# Reading a minibinder against a Nudix hydrolase, swap by swap

The surface this binder covers is a patchwork of strands, loops and a short stretch of helix on a Nudix hydrolase domain-containing protein from Actinomycetota. The target sequence may represent just one domain of that protein. The minibinder has 66 residues, with a loop joining its first and second helices.

Target: MATPEFVLRLRERIGTELLWLTGVTAVILREEPALEVLLVRRADTGAWTAVTGIIDPGETVAGTARREAQEEAGVEIEVERLVQVHTLPPMQYPHGDRSQYLDHVVRCRWISGEAHVADDESTEVGWFAPDALPPMSGDHRARIERALSDEPGCSLD

Starting binder: SLRAMRLAVERAIIDDLEKLDRAMQISMEEQARILEDVPYLWALLRKVQQAERERDARNGGPSHNQ

Predicted structure:
Amino acid sequence: MATPEFVLRLRERIGTELLWLTGVTAVILREEPALEVLLVRRADTGAWTAVTGIIDPGETVAGTARREAQEEAGVEIEVERLVQVHTLPPMQYPHGDRSQYLDHVVRCRWISGEAHVADDESTEVGWFAPDALPPMSGDHRARIERALSDEPGCSLD
Amino acid sequence: SLRAMRLAVERAIIDDLEKLDRAMQISMEEQARILEDVPYLWALLRKVQQAERERDARNGGPSHNQ
Repeated sequence: MATPEFVLRLRERIGTELLWLTGVTAVILREEPALEVLLVRRADTGAWTAVTGIIDPGETVAGTARREAQEEAGVEIEVERLVQVHTLPPMQYPHGDRSQYLDHVVRCRWISGEAHVADDESTEVGWFAPDALPPMSGDHRARIERALSDEPGCSLD
Repeated sequence: SLRAMRLAVERAIIDDLEKLDRAMQISMEEQARILEDVPYLWALLRKVQQAERERDARNGGPSHNQ
């Protein structure tokens, strides 16, 4: 679902004021027959992105990544490591709501399931070679490239 | 050339997406304009890519001379 119930209830109380939320970017990789990244095309912007989502109350980072992968693309994944924690720029939506996310970028491995459009938040799903990614913002591309990197540890910037 | 057109359209899409990443730094009117522009640019990109594939099929593959 695009907007979790807890967010809707908060909006009833605070209107359009800035909400500080936590999110996940799940960079899902498969290695056979070649290394590829799973991307979804957003229905609202038309942009290609990794699987993303809001962390619900009580969820873990890894649990959110698994849930969103199943909900958006119908795939099961193994979450391998946290590669970046990054504050995204604040967002303002057309109806005035404001949000800002602390994003958790996780490298994931595809386990099973044939990737497909599994909800109405996306219009397309596809596997892309890392050297042939579709156009995307520099920040989003950097998240994907961080997850592809063999650099140890987690970026905190 | 078709390659030049593709790169220009790709750049325009990236520029629009960069602006959306900074949504609170642009007016709501400009944000709405970008959201209308992006589907048009994606459709144009697909047409240019299709033309490149058709050219390549006639010529036996893409040129390495860029």

All structures and binding outcomes here are computed from models of the complex, not measured. Each mutant makes one swap in the incumbent, the best design so far, and is compared with it.

## Ile14Leu

What happens when isoleucine in the binder's first helix becomes its isomer, leucine?

Prediction: The mutant is predicted to bind worse, so the starting design stays. The swap keeps size and hydrophobicity but moves the side chain's branch away from the backbone. Neither version can be placed reliably on the target, so contacts cannot explain the loss.

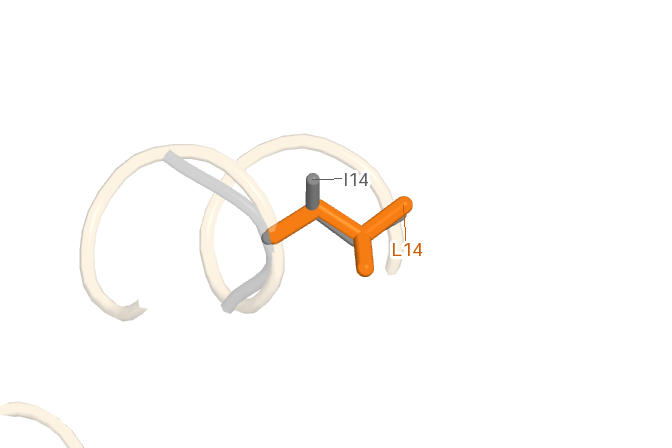
Ile14Leu is shown with the old binder laid onto the new pose, the old side chain gray and the new one orange, while target residues, blue in close-ups, are too distant to be drawn. The close-ups each come from a single predicted structure, whose polar contacts are dashed; a bond that most other predictions lack is treated as absent in the text.

## Leu20Phe

How does an aromatic ring fare near the end of the first helix?

Prediction: Predicted binding is reduced, and the binder keeps Leu20. Phenylalanine is larger and more rigid than leucine, but the docking is uncertain with either residue, which leaves the cause open.

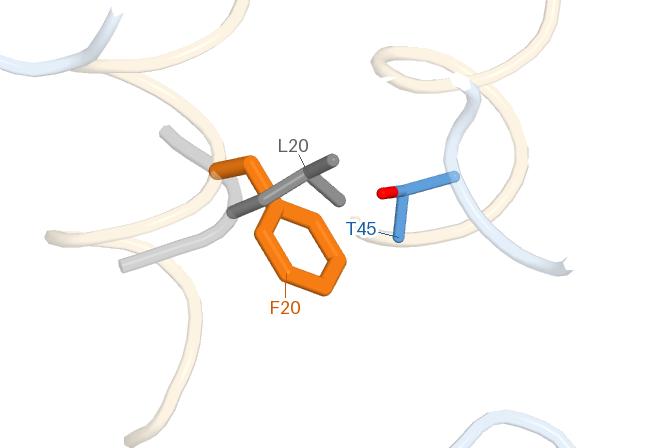
Leu20Phe is shown beside target Thr45.

## Ala23Ser

What does adding a hydroxyl group do in the binder's connecting loop?

Prediction: The mutant is predicted to bind far better and becomes the incumbent. The alanine version has no dependable placement, whereas Ser23 forms a hydrogen bond to the backbone of target Gln92.

Gln92 lies in a strand, where exposed backbone groups can offer a well-positioned partner to a small polar side chain. Serine plausibly fastens the loop there while adding very little bulk, helping the whole binder settle into place.

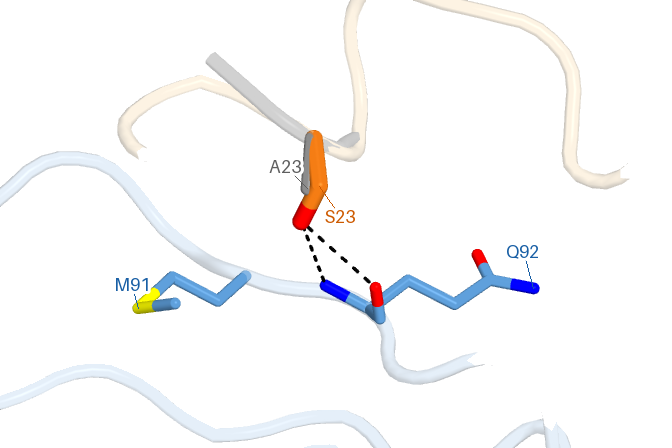
Ala23Ser is shown with target Met91 and Gln92.

## Glu18Asp

With Ser23 in place, what follows from shortening an acidic side chain in the first helix?

Prediction: Predicted binding is improved, and Asp18 joins Ser23 in the incumbent. Both glutamate and aspartate rest against target Ser137 and hydrogen-bond to the backbone of target Gly138, so the contacts alone do not explain the gain. Backbone amides at the start of a helix, where Gly138 sits, often suit a carboxylate. The shorter aspartate may give up less freedom to make that bond.

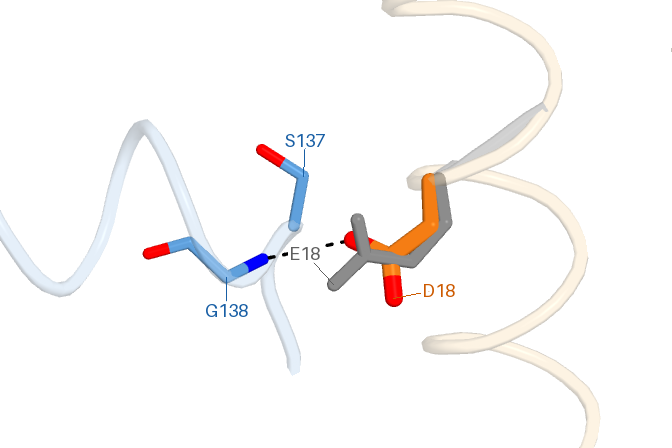
Glu18Asp appears alongside target Ser137 and Gly138.

## Lys19Met

What if the next residue along the helix trades its positive charge for a nonpolar chain?

Prediction: Predicted binding is essentially unchanged, and the incumbent retains Lys19. Neither lysine nor methionine keeps up a contact with the target, which probably explains why such different chemistries fare alike.

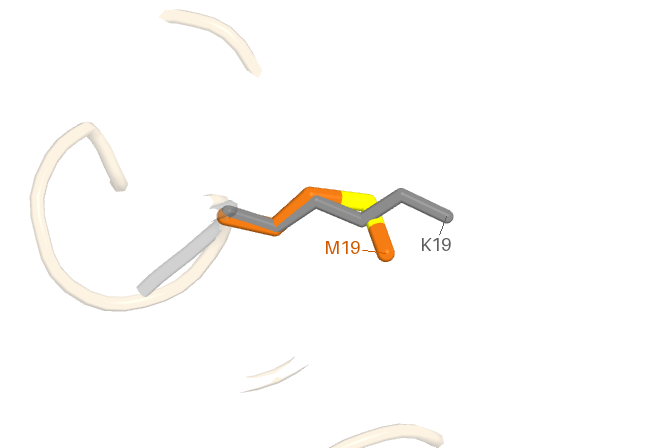
Lys19Met is shown with no target residue near enough to draw.

## Ser23His

How does the loop respond to histidine, another side chain capable of hydrogen bonding?

Prediction: There is a large predicted loss, so Ser23 stays. The binder's His23 lies against target Met91 and Gln92, but serine's hydrogen bond to the Gln92 backbone is gone. Elsewhere, binder Asp18 loses its packing against target Ser137.

The ring may be too bulky to make the same bond and may nudge the binder out of position. Taken with alanine, this suggests that the site calls for both small size and a well-placed polar group.

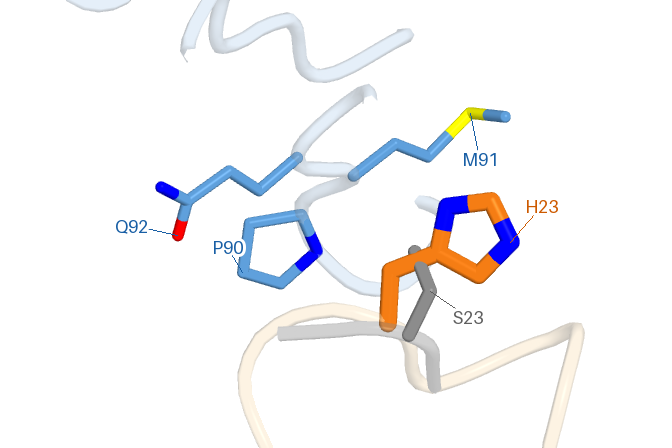
Ser23His is shown with target Pro90, Met91 and Gln92.

## Met28Leu

In the second helix, what comes of replacing flexible methionine with branched leucine?

Prediction: The mutant is predicted to bind about as well, and the swap is not carried forward. Binder Met28 touches target Gln92 and Pro94, while leucine keeps only the Gln92 contact. Reaching the proline from this position appears to matter little.

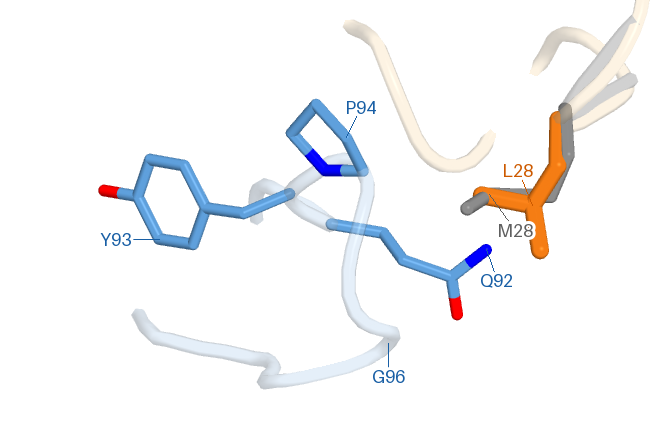
Met28Leu is shown among target Gln92, Tyr93, Pro94 and Gly96.

## Leu20Val

What does a smaller hydrophobic residue do at binder position 20?

Prediction: The mutant is predicted to bind worse, leaving Leu20 in place. Leucine sits against target Thr45, whereas valine only grazes Thr45 and Met91. Binder Leu35 picks up a contact with Thr45, but binder Trp42 loses its contact with target Ala47.

Valine's shorter reach and poorer fit to a helix could both contribute. Phenylalanine also falls short, although in the starting design, so leucine's particular shape may matter more than bulk.

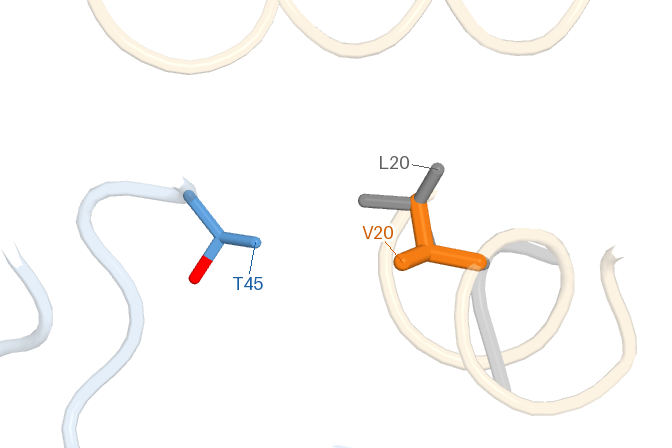
Leu20Val appears next to target Thr45.

## Glu10Leu

What happens when a charged residue in the first helix becomes hydrophobic?

Prediction: Predicted binding is reduced, and the binder keeps Glu10. Both side chains lean on target Pro135, so the contacts offer no clear reason. Glutamate may be useful because its carbon stem can meet the proline while its charged tip stays in water or pairs with nearby binder arginines.

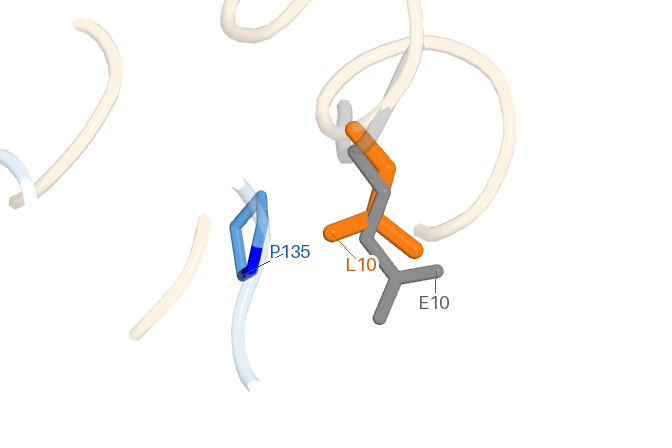
Glu10Leu is shown with target Pro135.

## Leu17Ser

How does the first helix fare with a small polar residue in place of leucine?

Prediction: Predicted binding stays about level, and Leu17 remains. Leucine contacts target Ala47, Met136 and Ser137, of which serine retains only Ser137. Binder Trp42 also loses its packing against target Gly46 and Ala47.

Meanwhile, binder Leu35 meets target Thr45 and binder Val38 meets target Gly46. These new contacts may offset the missing ones, a reason to inspect the whole interface after any swap.

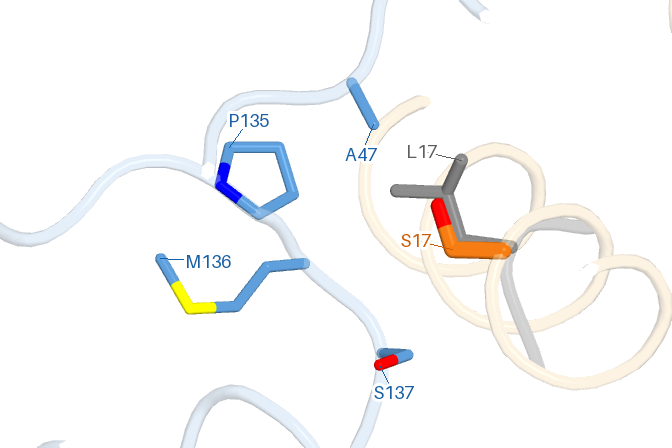
Leu17Ser is shown with target Ala47, Pro135, Met136 and Ser137.

## Leu45Ala

What is the effect of trimming a leucine in the second helix to a methyl group?

Prediction: The result is a predicted loss, and the swap is dropped. Binder Leu45 presses against target Pro135, while alanine makes no lasting contact. Alanine suits helices well, so the likelier cause is the loss of nonpolar packing against the proline ring.

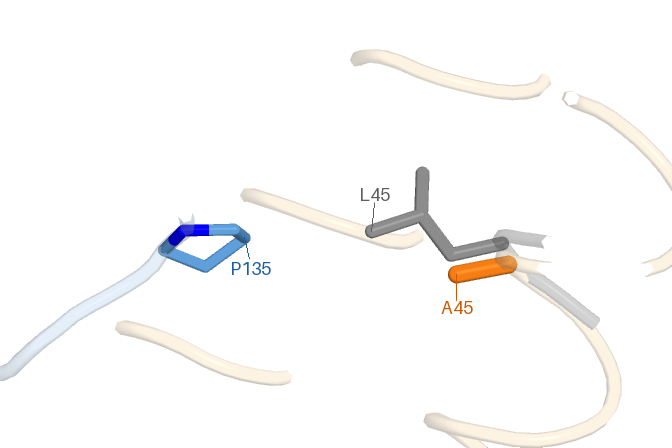
Leu45Ala appears beside target Pro135.

## Val38Leu

What does exchanging valine for the longer leucine do in the second helix?

Prediction: The mutant is predicted to bind better, and the incumbent now carries Asp18, Ser23 and Leu38. Valine only brushes target Thr45, while leucine packs against it. The gain comes even though binder Trp42 loses its contact with target Arg41 and its hydrogen bond to the backbone of target Gly46.

Closer packing is one possible cause. Another is that leucine fits a helix more comfortably than valine, which branches right beside the backbone.

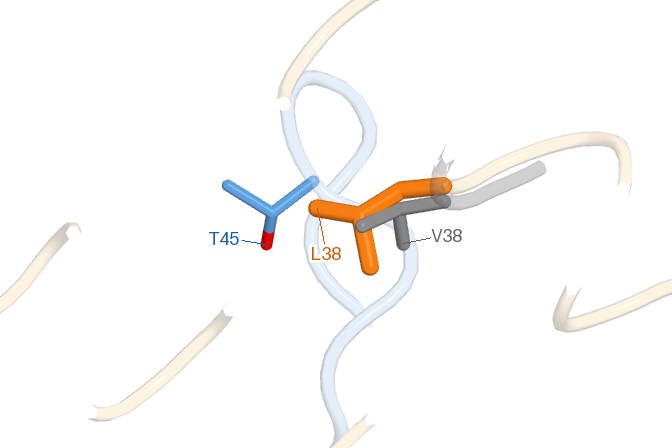
Val38Leu is shown with target Thr45.

## Met28Leu alongside Leu38

How does leucine at binder position 28 behave in this updated incumbent?

Prediction: Predicted binding is again about the same, and Met28 stays. As before, leucine keeps methionine's contact with target Gln92 and gives up the one with Pro94. The same result in both backgrounds strengthens the inference that this proline contact is dispensable.

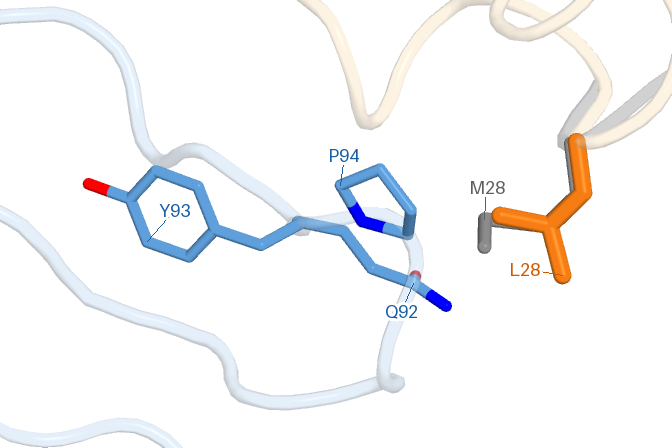
Met28Leu is shown with target Gln92, Tyr93 and Pro94.

## Leu38Ala

What happens if binder position 38 is cut back to alanine?

Prediction: There is no clear predicted gain or loss, so Leu38 is retained. Alanine makes only glancing contact with target Thr45, but binder Leu20 now settles against that residue.

Packing from position 38 therefore cannot by itself explain leucine's advantage over valine. Alanine and leucine both favor helices, which would fit all three variants, and Leu20 may also compensate for the smaller side chain.

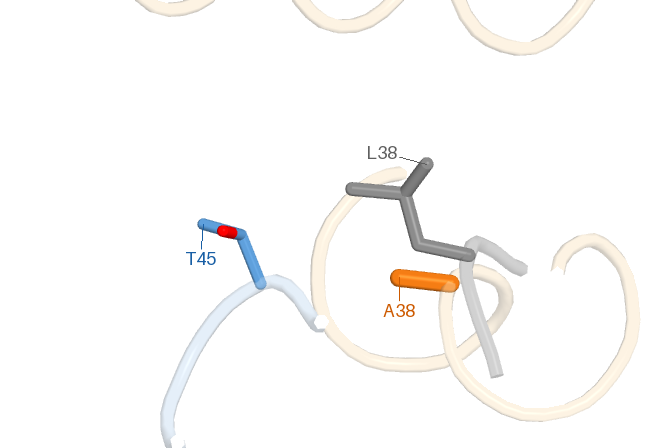
Leu38Ala appears next to target Thr45.

## Arg46Ser

What follows when a long, positively charged residue in the second helix becomes serine?

Prediction: Predicted binding is effectively unchanged, and the binder keeps Arg46. Arginine forms a salt bridge with target Glu124 but also sits near the positive charge of target Arg41. Serine has no persistent contact with the target. Removing an attraction and a repulsion together may leave little net effect.

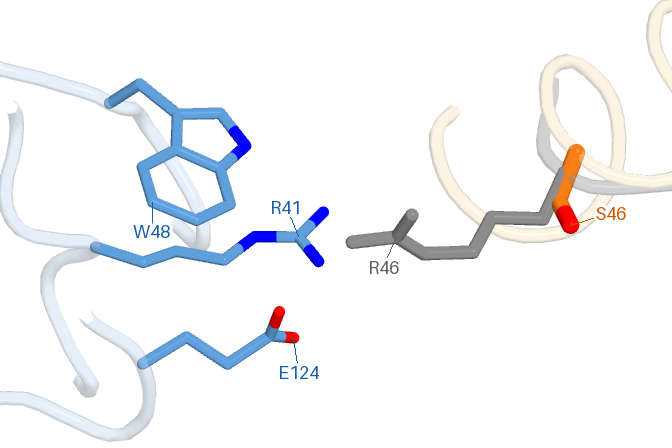
Arg46Ser is shown with target Arg41, Trp48 and Glu124.

## Met28Arg

How does a positive charge fare at binder position 28?

Prediction: The mutant is predicted to bind much like the incumbent, which keeps Met28. Arginine still lies against target Gln92 and replaces methionine's packing against target Pro94 with a hydrogen bond to its backbone. Methionine, leucine and arginine all offer a carbon chain to Gln92, which may be all this position needs.

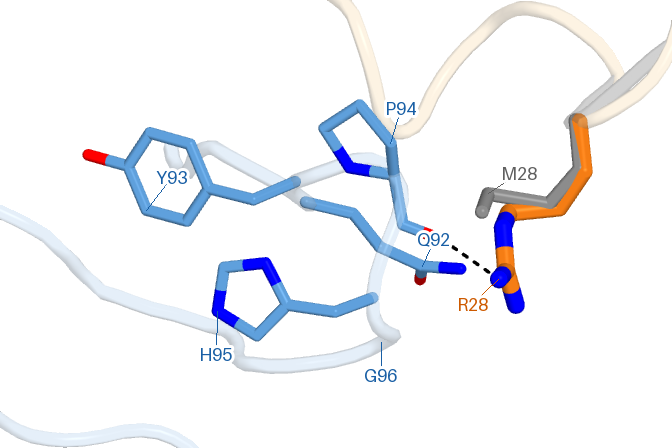
Met28Arg is shown among target Gln92, Tyr93, Pro94, His95 and Gly96.

## The resulting design

The best design overall combines Glu18Asp, Ala23Ser and Val38Leu. It is predicted to bind far better than the start, and its interface is modelled with confidence.

Final binder: SLRAMRLAVERAIIDDLDKLDRSMQISMEEQARILEDLPYLWALLRKVQQAERERDARNGGPSHNQ

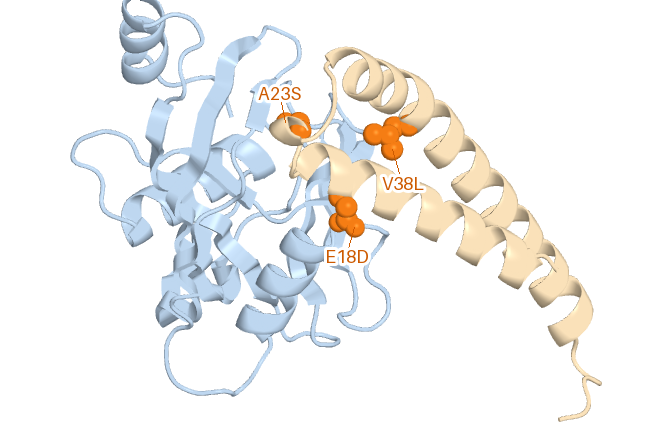
The whole complex shows the target in pale blue and the binder in pale orange, with the side chains from Glu18Asp, Ala23Ser and Val38Leu as orange spheres.

## What this target wants from a binder

The predictions favor short polar side chains that meet the target's backbone. The clearest case is binder Ser23 at target Gln92, followed by binder Asp18 at target Gly138. In the final model, binder Gln31 also bonds to the Gln92 backbone and binder Asp21 to target Ser137, though neither is tested by a swap.

They also favor nonpolar cover for target Pro135, with a side chain such as leucine at binder position 45. Binder Glu10, Ile13, Ile14 and Trp42 surround the same proline. Trp42 extends across target Thr45 to Trp48, and binder Met24 lies against target Pro90, Met91, Gln92 and Arg98, although the importance of these two is inferred from structure alone. Near target Thr45, the preferred binder residues are leucine at 20 and a helix-friendly leucine or alanine at 38.

Binder positions 17, 19, 28 and 46 tolerate the swaps tried. The choices to avoid, as predicted, are alanine or histidine at 23, glutamate at 18, leucine at 10 or 14, valine or phenylalanine at 20, valine at 38 and alanine at 45.